User: The target is the cellulose biosynthesis protein BcsD from Asaia, or possibly one domain of it: MISPDFSLFIHSLATELELQAGAEESDALLFSIGKRVAARLPLPHCHTTASFELECNAILALIGWGRIALEYDPQKNILHLYINDHPQVGALGKPVGTWFASFYAGALTAWFAQTGETVTLRHVTAASGNGLAFAVDARD

The starting binder is a nanobody: QVQLQESGGGLVQAGGSLRLSCAASGNTDSIFTVGWYRQAPGKEREFVAAIGLLGRTNYADSVKGRFTISRDNAKNTVYLQMNSLKPEDTAVYYCASWLEEYWGQGTQVTVSS

The predicted pose of the binder on its target:
Amino acid sequence: MISPDFSLFIHSLATELELQAGAEESDALLFSIGKRVAARLPLPHCHTTASFELECNAILALIGWGRIALEYDPQKNILHLYINDHPQVGALGKPVGTWFASFYAGALTAWFAQTGETVTLRHVTAASGNGLAFAVDARD
Amino acid sequence: QVQLQESGGGLVQAGGSLRLSCAASGNTDSIFTVGWYRQAPGKEREFVAAIGLLGRTNYADSVKGRFTISRDNAKNTVYLQMNSLKPEDTAVYYCASWLEEYWGQGTQVTVSS
């Protein structure tokens, strides 16, 4: 028995959304979808960076959507978040590789809010090239 | 599981200043949002100020401009600098984690006329 391969459908959906609504609206939609997922799969109470990483990874493992790592420098007050083994839209055209960045930004922003941390995730270039990276900033 | 311990309370004359500390322990990782609350005798506990991991602050209107919340994340410690103290600031001051799940034991602040 063969599981469905959703890659071509997801790639086509991403392309069609971008063509019809533009990249900005597609990113906003993915962000909203991420928030909805976080609302349906809420964190238990997390009070530290370690418990947040652990509990987010438990949910992500349940749905098969990669894993996160937090890197926090308490002396410089710099927090970075990396995502590895995330789903990828294949190399059949646009969007490629990082299409889900706005989805993850939405989900993680909502999960942070559940811990009392109001933040913005700013997409940055990942050092490894295969993952997603965010700078985590306080939201004003 | 997080343990919180307040310190820095005491007796001070009106117009004076105090700095309270809230040290988080039990886990070596950085604590998220911490809030200060206070309770005067015969009154309900009330919110004073809160600070997030990345420095976002929130204050009760009654203390804005007089109190400053800050944190030193290398020490996992949150501070409340209380200036221009008034007798109505007299209370036991508590620090607490997000959603008030973990509380410190409290530190007494007494402001005399």

Where do they meet?

Reply: The site includes the target's stretch from His45 to Ala50, the segment from Gln114 to Thr118, and strand residues such as Tyr72 and Val136. The nanobody's Phe32, in CDR1, sits between the first two. CDR2 reaches the strands, and CDR3 lies against target His45 and His47. Numbering is sequential along each chain, with no antibody scheme. All structures and effects on binding here are computed, not measured.

User: The first trial is Ile31Val/Trp98Arg. The binder's Ile31 only grazes target His47 and Thr48, while its Trp98 rests on target Thr115 and Gly116 and hydrogen-bonds to the Gln114 backbone. What happens?

Reply: Computed binding goes down, so the starting design stays. Arg98 keeps those contacts and adds a hydrogen bond to the target's Thr115 backbone. Elsewhere, binder Thr33 loses its bond to target Gly116, and binder Arg56 leaves target Thr118. These mixed shifts give no clear explanation.

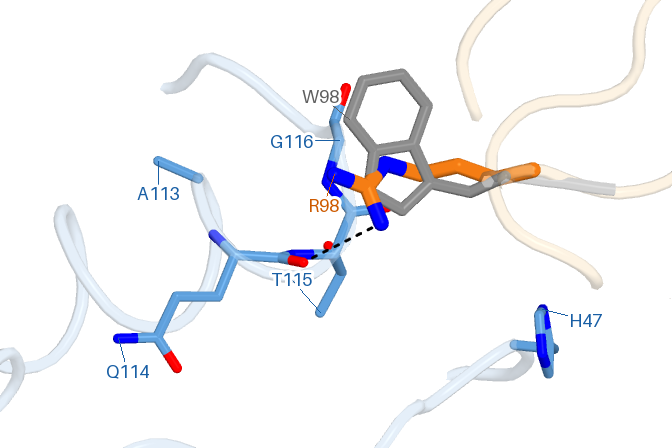
Trp98Arg beside target Gln114, Thr115 and Gly116, with the old side chain gray, the new one orange and target residues blue. Dashes in these pictures mark polar contacts in a single prediction; only those that persist from model to model count as bonds in the text.

User: What about Gly52Leu/Leu53Val in CDR2? Gly52 hardly meets target Glu117, while Leu53 lies against target Tyr72 and bonds to Glu117 through its own backbone.

Reply: The pair is expected to hurt badly and is dropped. No reliable bound arrangement emerges. Leucine may be too bulky to replace the glycine, or valine too short to reach the tyrosine.

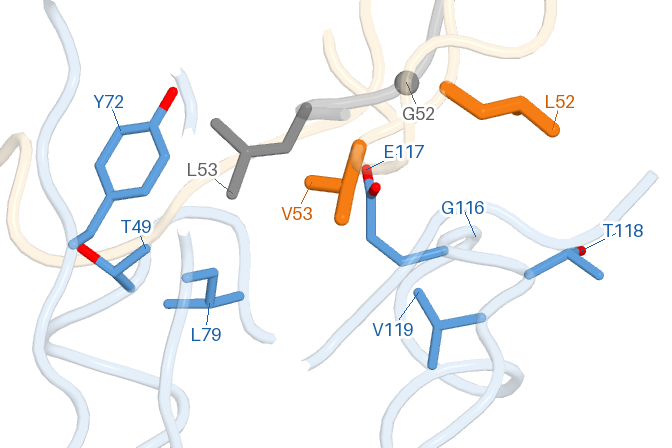
Gly52Leu/Leu53Val laid onto the earlier design's pose, near target Tyr72 and Glu117.

User: And Gly52Ala/Leu99Phe? It changes the same glycine along with Leu99 in CDR3, which touches target His45.

Reply: Computed binding goes up, making this the best design so far. Ala52 still only brushes target Glu117, but Phe99 reaches target His47 and Thr115 as well as His45. A broad aromatic ring plausibly suits the two histidines, although the trial cannot divide the credit between the changes.

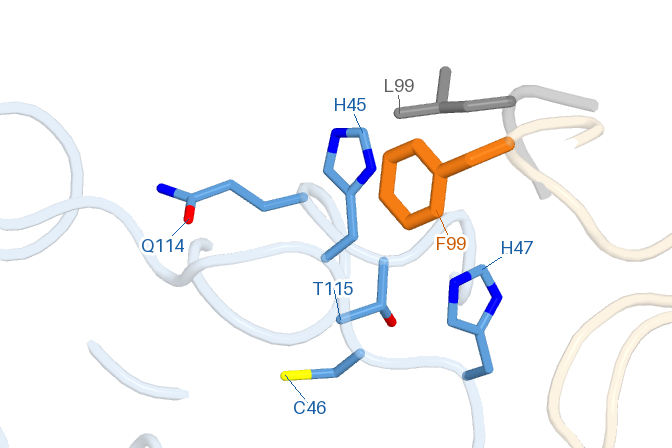
Leu99Phe among target His45, His47 and Thr115.

User: On that design comes Asp29Leu/Leu54Val. Asp29 now hydrogen-bonds to target Thr49 and the Ala50 backbone, and rests on Ala50. Leu54 covers target Val136, Asp137 and Ala138.

Reply: This is expected to hurt, and neither change is kept. Leu29 touches Ala50 but makes neither bond, and the shorter Val54 misses Asp137. The binder's framework residue Asn73 also loses its contacts with target Pro74 and Asn77. A looser fit along the strands may be the cost.

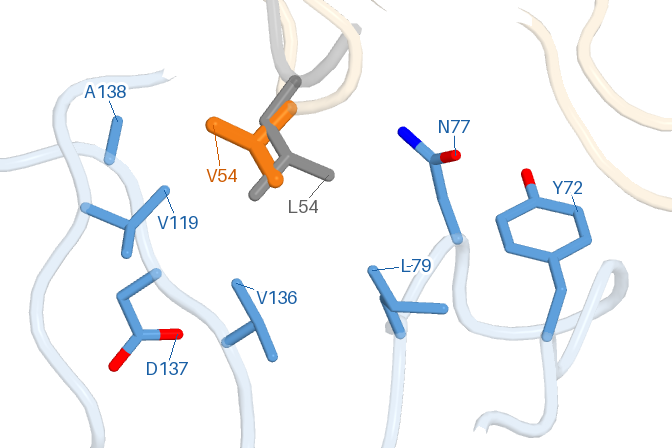
Leu54Val facing target Val136, Asp137 and Ala138.

User: How does Leu53Ile/Ser97Gly fare? Leu53 contacts target Tyr72 and Glu117, and Ser97 in CDR3 just skims target His47.

Reply: Computed binding goes down, so the pair is set aside. Ile53 retains both partners and Gly97 still skims His47. However, binder Phe99 loses target His47, and binder Glu101 loses target His45. The flexibility of glycine may unsettle CDR3, though the isoleucine could also contribute.

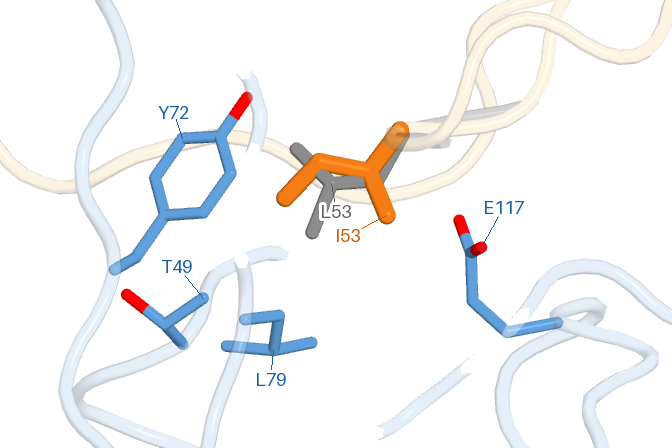
Leu53Ile near target Tyr72, Leu79 and Glu117.

User: Next is Phe32Asp/Phe99Val. Phe32 nestles among target Cys46 to Thr49, Phe52, Phe112, Thr115 and Glu117, with a backbone-to-backbone bond to His47. Phe99 lies on the target's two histidines and Thr115.

Reply: Computed binding goes down sharply, and both phenylalanines stay. The variant cannot be placed on the target with confidence. Aspartate would put a charge into a partly aromatic pocket, while valine offers the histidines much less surface, so both are plausible causes.

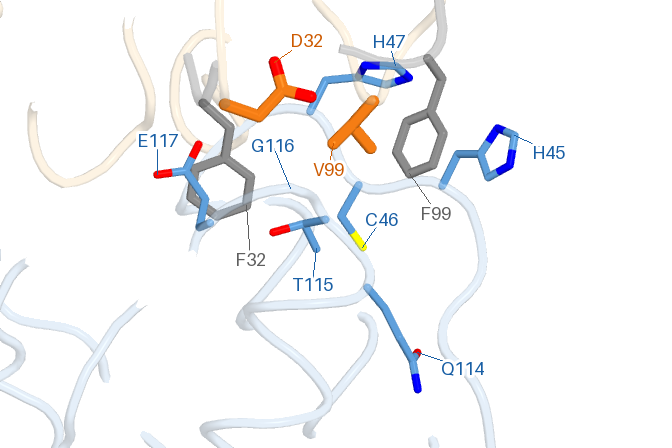
Phe32Asp/Phe99Val overlaid on the earlier design's pose, with target His45, His47 and Thr115.

User: What of Phe32Lys/Tyr102His? Phe32 fills that pocket, and Tyr102 in CDR3 leans on target His47.

Reply: These are expected to hurt greatly and are discarded. Again there is no dependable pose. Although lysine could in principle pair with target Glu117, a flexible, charged chain probably substitutes poorly for an enclosed ring. The share due to His102 is unknown.

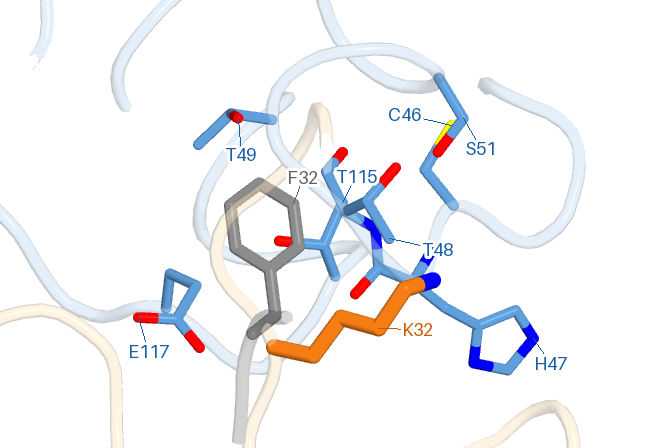
Phe32Lys laid onto the earlier design's pose, among target His47, Thr49, Thr115 and Glu117.

User: Then Asp29Tyr/Ile31Val, both in CDR1? Asp29 bonds to target Thr49 and Ala50, and Ile31 lightly touches target His47 and Thr48.

Reply: Computed binding is essentially unchanged, and the best design so far stands. Tyr29 lies against Thr49 and Ala50 without the aspartate's bonds, Val31 remains peripheral, and binder Ser30 gains a backbone bond to Thr49. The new contacts may roughly repay the lost ones.

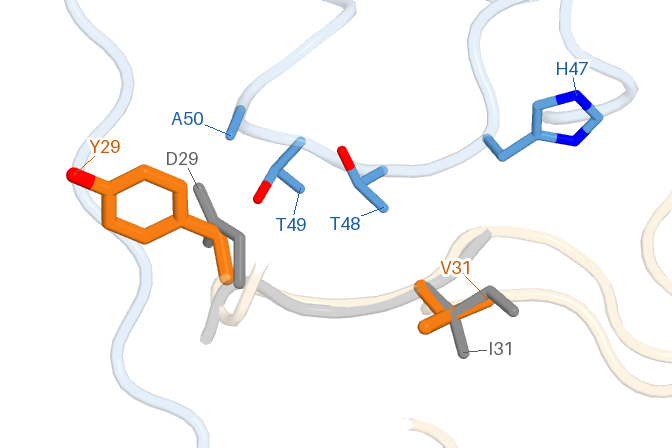
Asp29Tyr/Ile31Val along target His47, Thr48, Thr49 and Ala50.

User: What does Phe99Leu/Glu101Gly do? Both CDR3 residues touch target His45 and His47. Glu101 hydrogen-bonds to each, and Phe99 also meets target Thr115.

Reply: It sends computed binding far down and is not kept. The prediction settles on no trustworthy pose. Since the starting design forms an interface with Leu99, suspicion falls mainly on losing Glu101, whose carboxylate suits histidine partners, but that change is not tested alone.

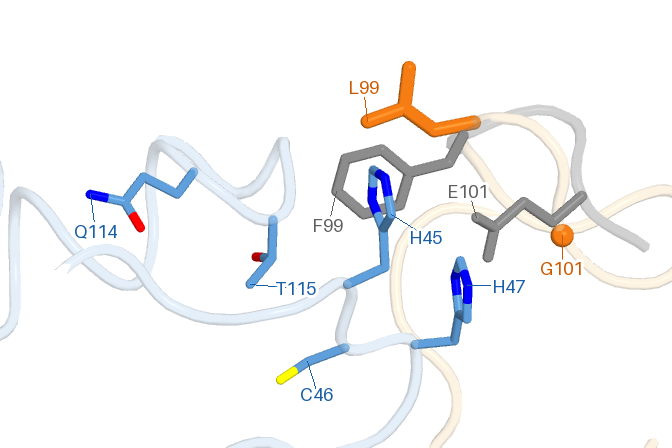
Phe99Leu/Glu101Gly beside target His45, His47 and Thr115.

User: And Leu53Trp/Glu101Asn? Leu53 sits by target Tyr72 and Glu117, while Glu101 bridges the target's histidines.

Reply: This too is expected to hurt severely, so both old residues remain. With no credible pose, there are no new contacts to read. Tryptophan may crowd Tyr72, and the shorter, neutral asparagine may fail to span the histidines.

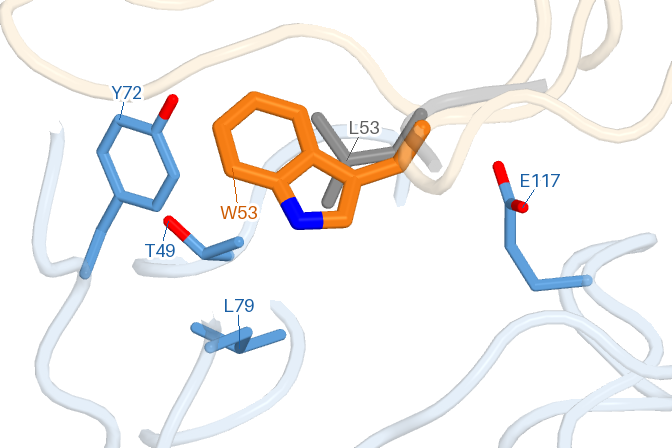
Leu53Trp near target Thr49, Tyr72, Leu79 and Glu117.

User: How about Phe32Asn/Leu53Tyr? Phe32 occupies the pocket lined by target Phe52 and Phe112, and Leu53 rests on target Tyr72.

Reply: Computed binding goes down steeply, and the pair is rejected. The binder's placement is again uncertain. Asparagine is uncharged, so the trouble at position 32 may extend to lost bulk and hydrophobicity. A ring at position 53 could also be too large.

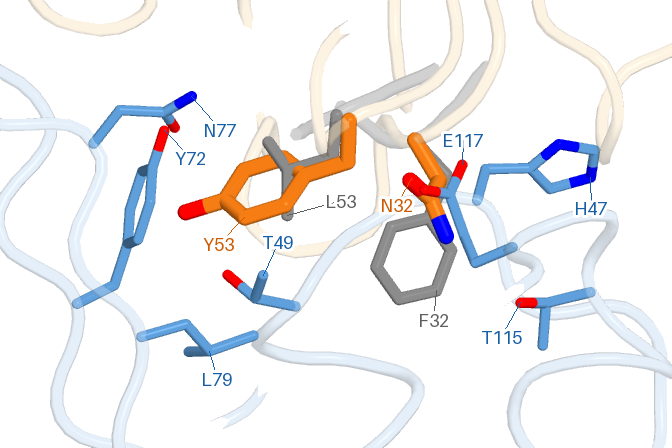
Phe32Asn/Leu53Tyr superimposed on the earlier design's pose, with target His47, Tyr72 and Glu117.

User: Now Thr28Ser/Trp98Arg. Thr28 in CDR1 has no lasting contact with the target, and Trp98 rests on target Thr115 and Gly116.

Reply: The pair is expected to help, and it joins Ala52 and Phe99 in the best design so far. Ser28 stays out of contact. Arg98 keeps the packing, bonds to the target's Thr115 backbone, and uses its own backbone to bond to target His47. Those bonds may contribute, but Arg98 also appears in the first trial, where computed binding goes down. Its value may depend on neighbours such as binder Phe99, or the accompanying changes may make the difference.

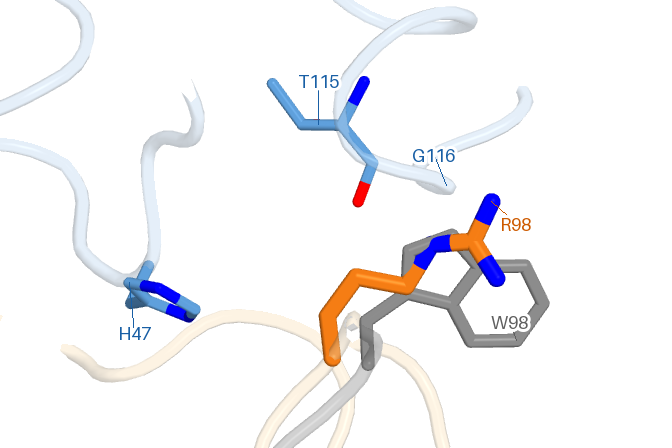
Trp98Arg beside target His47, Thr115 and Gly116.

User: From there, what about Ile31Val/Arg98Thr? Ile31 grazes target His47 and Thr48, and Arg98 has the contacts just described.

Reply: Computed binding goes up, and both changes carry forward. Thr98 keeps both hydrogen bonds and now nestles against target His47 instead of Thr115 and Gly116. Val31 still makes little contact, while binder Phe32 gains target Cys46. A compact residue at 98 may fit better beside the histidine, and the bonds evidently need no positive charge, but neither change is isolated.

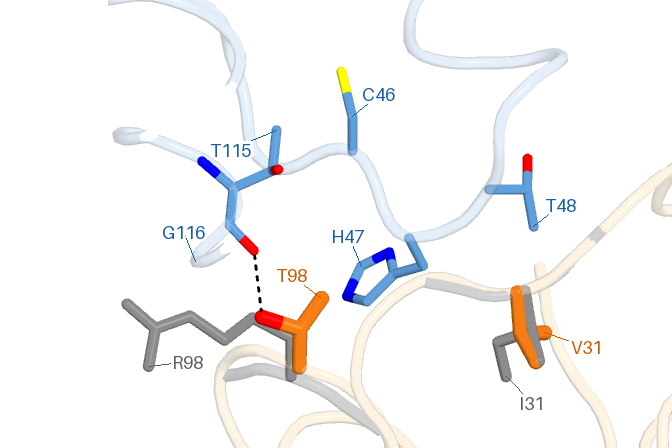
Ile31Val/Arg98Thr around target His47, Thr48 and Thr115.

User: Next comes Ser30Lys/Phe99Gly. Ser30 in CDR1 pairs backbones with target Thr49 and touches target Tyr72. Phe99 covers target His45, His47 and Thr115.

Reply: These are expected to hurt a great deal and are left out. Lys30 preserves the serine's contacts, but Gly99 makes no stable contact. Binder Thr98 and Leu53 also stop packing against target His47 and Tyr72, respectively. Losing the ring is the likelier cause, though lysine may disturb the area around Tyr72.

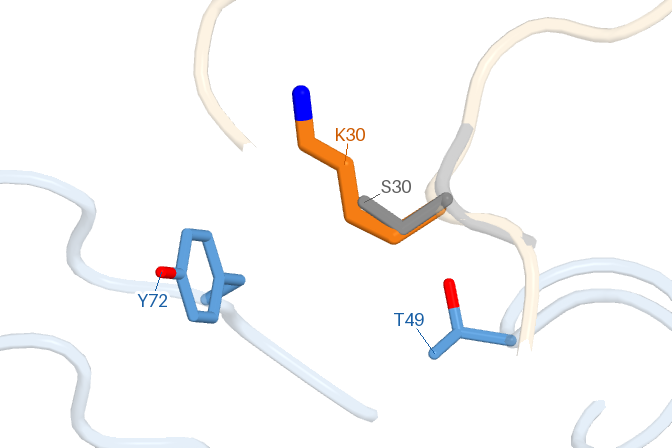
Ser30Lys beside target Thr49 and Tyr72.

User: What happens with Ser28Leu/Ser97Tyr? Ser28 has no regular partner, and Ser97 only brushes target His47.

Reply: Computed binding goes down by a wide margin, so both serines stay. Leu28 finds no partner either. Tyr97 presses against His47, but binder Thr98 loses its packing there and its bonds to target His47 and Thr115. The large ring seems to gain its contact by displacing a well-placed neighbour.

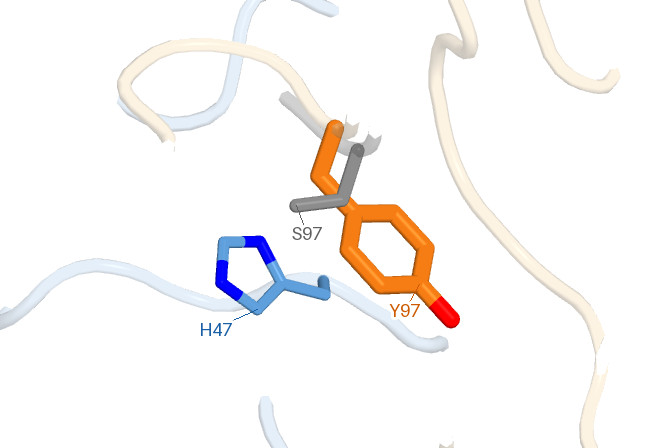
Ser97Tyr next to target His47.

User: And Asp29Phe/Thr33Asp? At this stage Asp29 simply rests on target Ala50. Thr33 in CDR1 hydrogen-bonds to target Glu117 through both backbone and side chain.

Reply: The combination is expected to hurt heavily and is not adopted. Phe29 lies on target Thr49 and Ala50, much as tyrosine does in the neutral trial. Asp33 loses both bonds and places a negative charge close to Glu117, so repulsion probably compounds the loss.

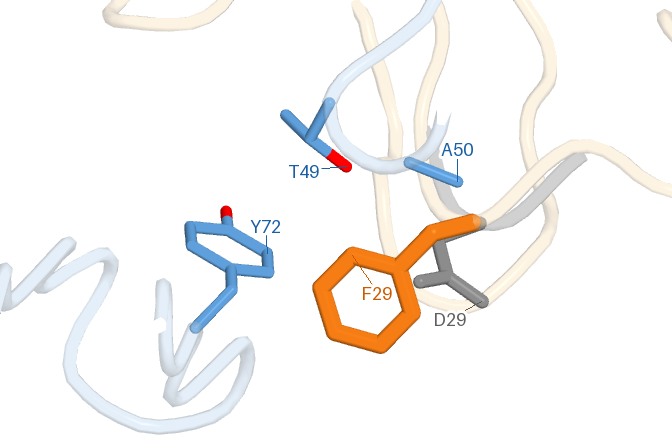
Asp29Phe near target Thr49, Ala50 and Tyr72.

User: What about Asp29Leu/Thr33Ile, starting from the same contacts with target Ala50 and Glu117?

Reply: Computed binding goes down, leaving the best design so far in place. Leu29 has no steady partner, and Ile33 touches target Gly116 but makes no bond to Glu117. Binder Thr98 also loses its bond to target Thr115. The setback is milder than with Asp33, which fits losing a useful hydroxyl without adding repulsion, although position 29 differs too.

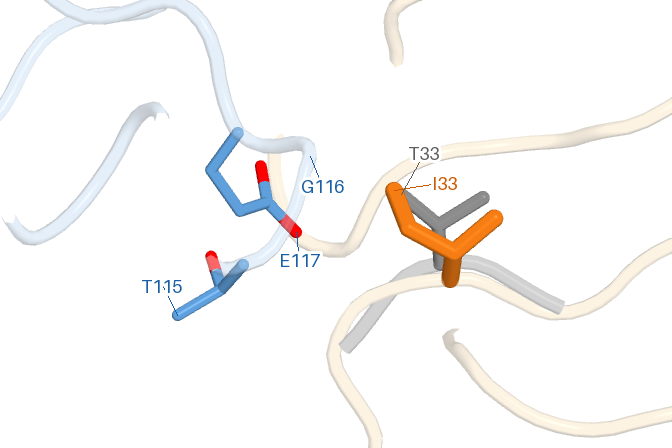
Thr33Ile beside target Thr115, Gly116 and Glu117.

User: Which design is best overall?

Reply: The one carrying Thr28Ser/Ile31Val/Gly52Ala/Trp98Thr/Leu99Phe, whose computed binding is far above the starting design's and whose interface is predicted with confidence: QVQLQESGGGLVQAGGSLRLSCAASGNSDSVFTVGWYRQAPGKEREFVAAIALLGRTNYADSVKGRFTISRDNAKNTVYLQMNSLKPEDTAVYYCASTFEEYWGQGTQVTVSS

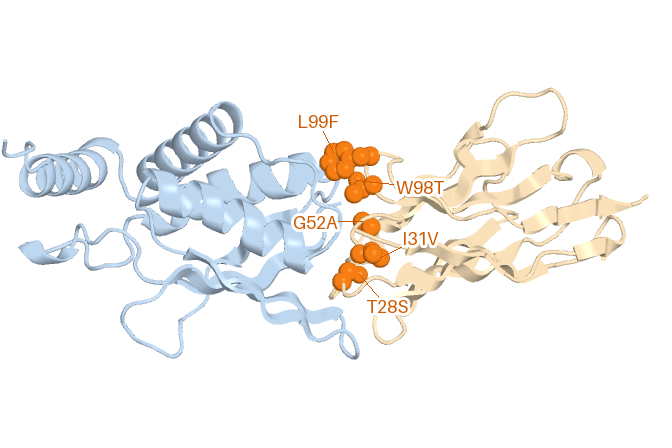
The whole final complex, with the target pale blue, the binder pale orange and side chains that differ from the start as orange spheres.

User: So what does this target want from a binder?

Reply: Because the changes come in pairs, individual roles are inferences. In CDR1, the predictions favor phenylalanine at 32 for the pocket by target Phe52 and Phe112, and threonine at 33 to bond with target Glu117. In CDR2, they favor a small residue at 52 and leucines at 53 and 54 against the target's strands. In CDR3, they favor surrounding target His45 and His47 with a compact Thr98, an aromatic Phe99 and an acidic Glu101, with serine kept at 97.

Binder positions 28 and 31 make little contact, and 29 appears to tolerate tyrosine. The predictions argue against polar or charged replacements at 32, a negative charge at 33, large rings at 53 or 97, and glycine at 97, 99 or 101.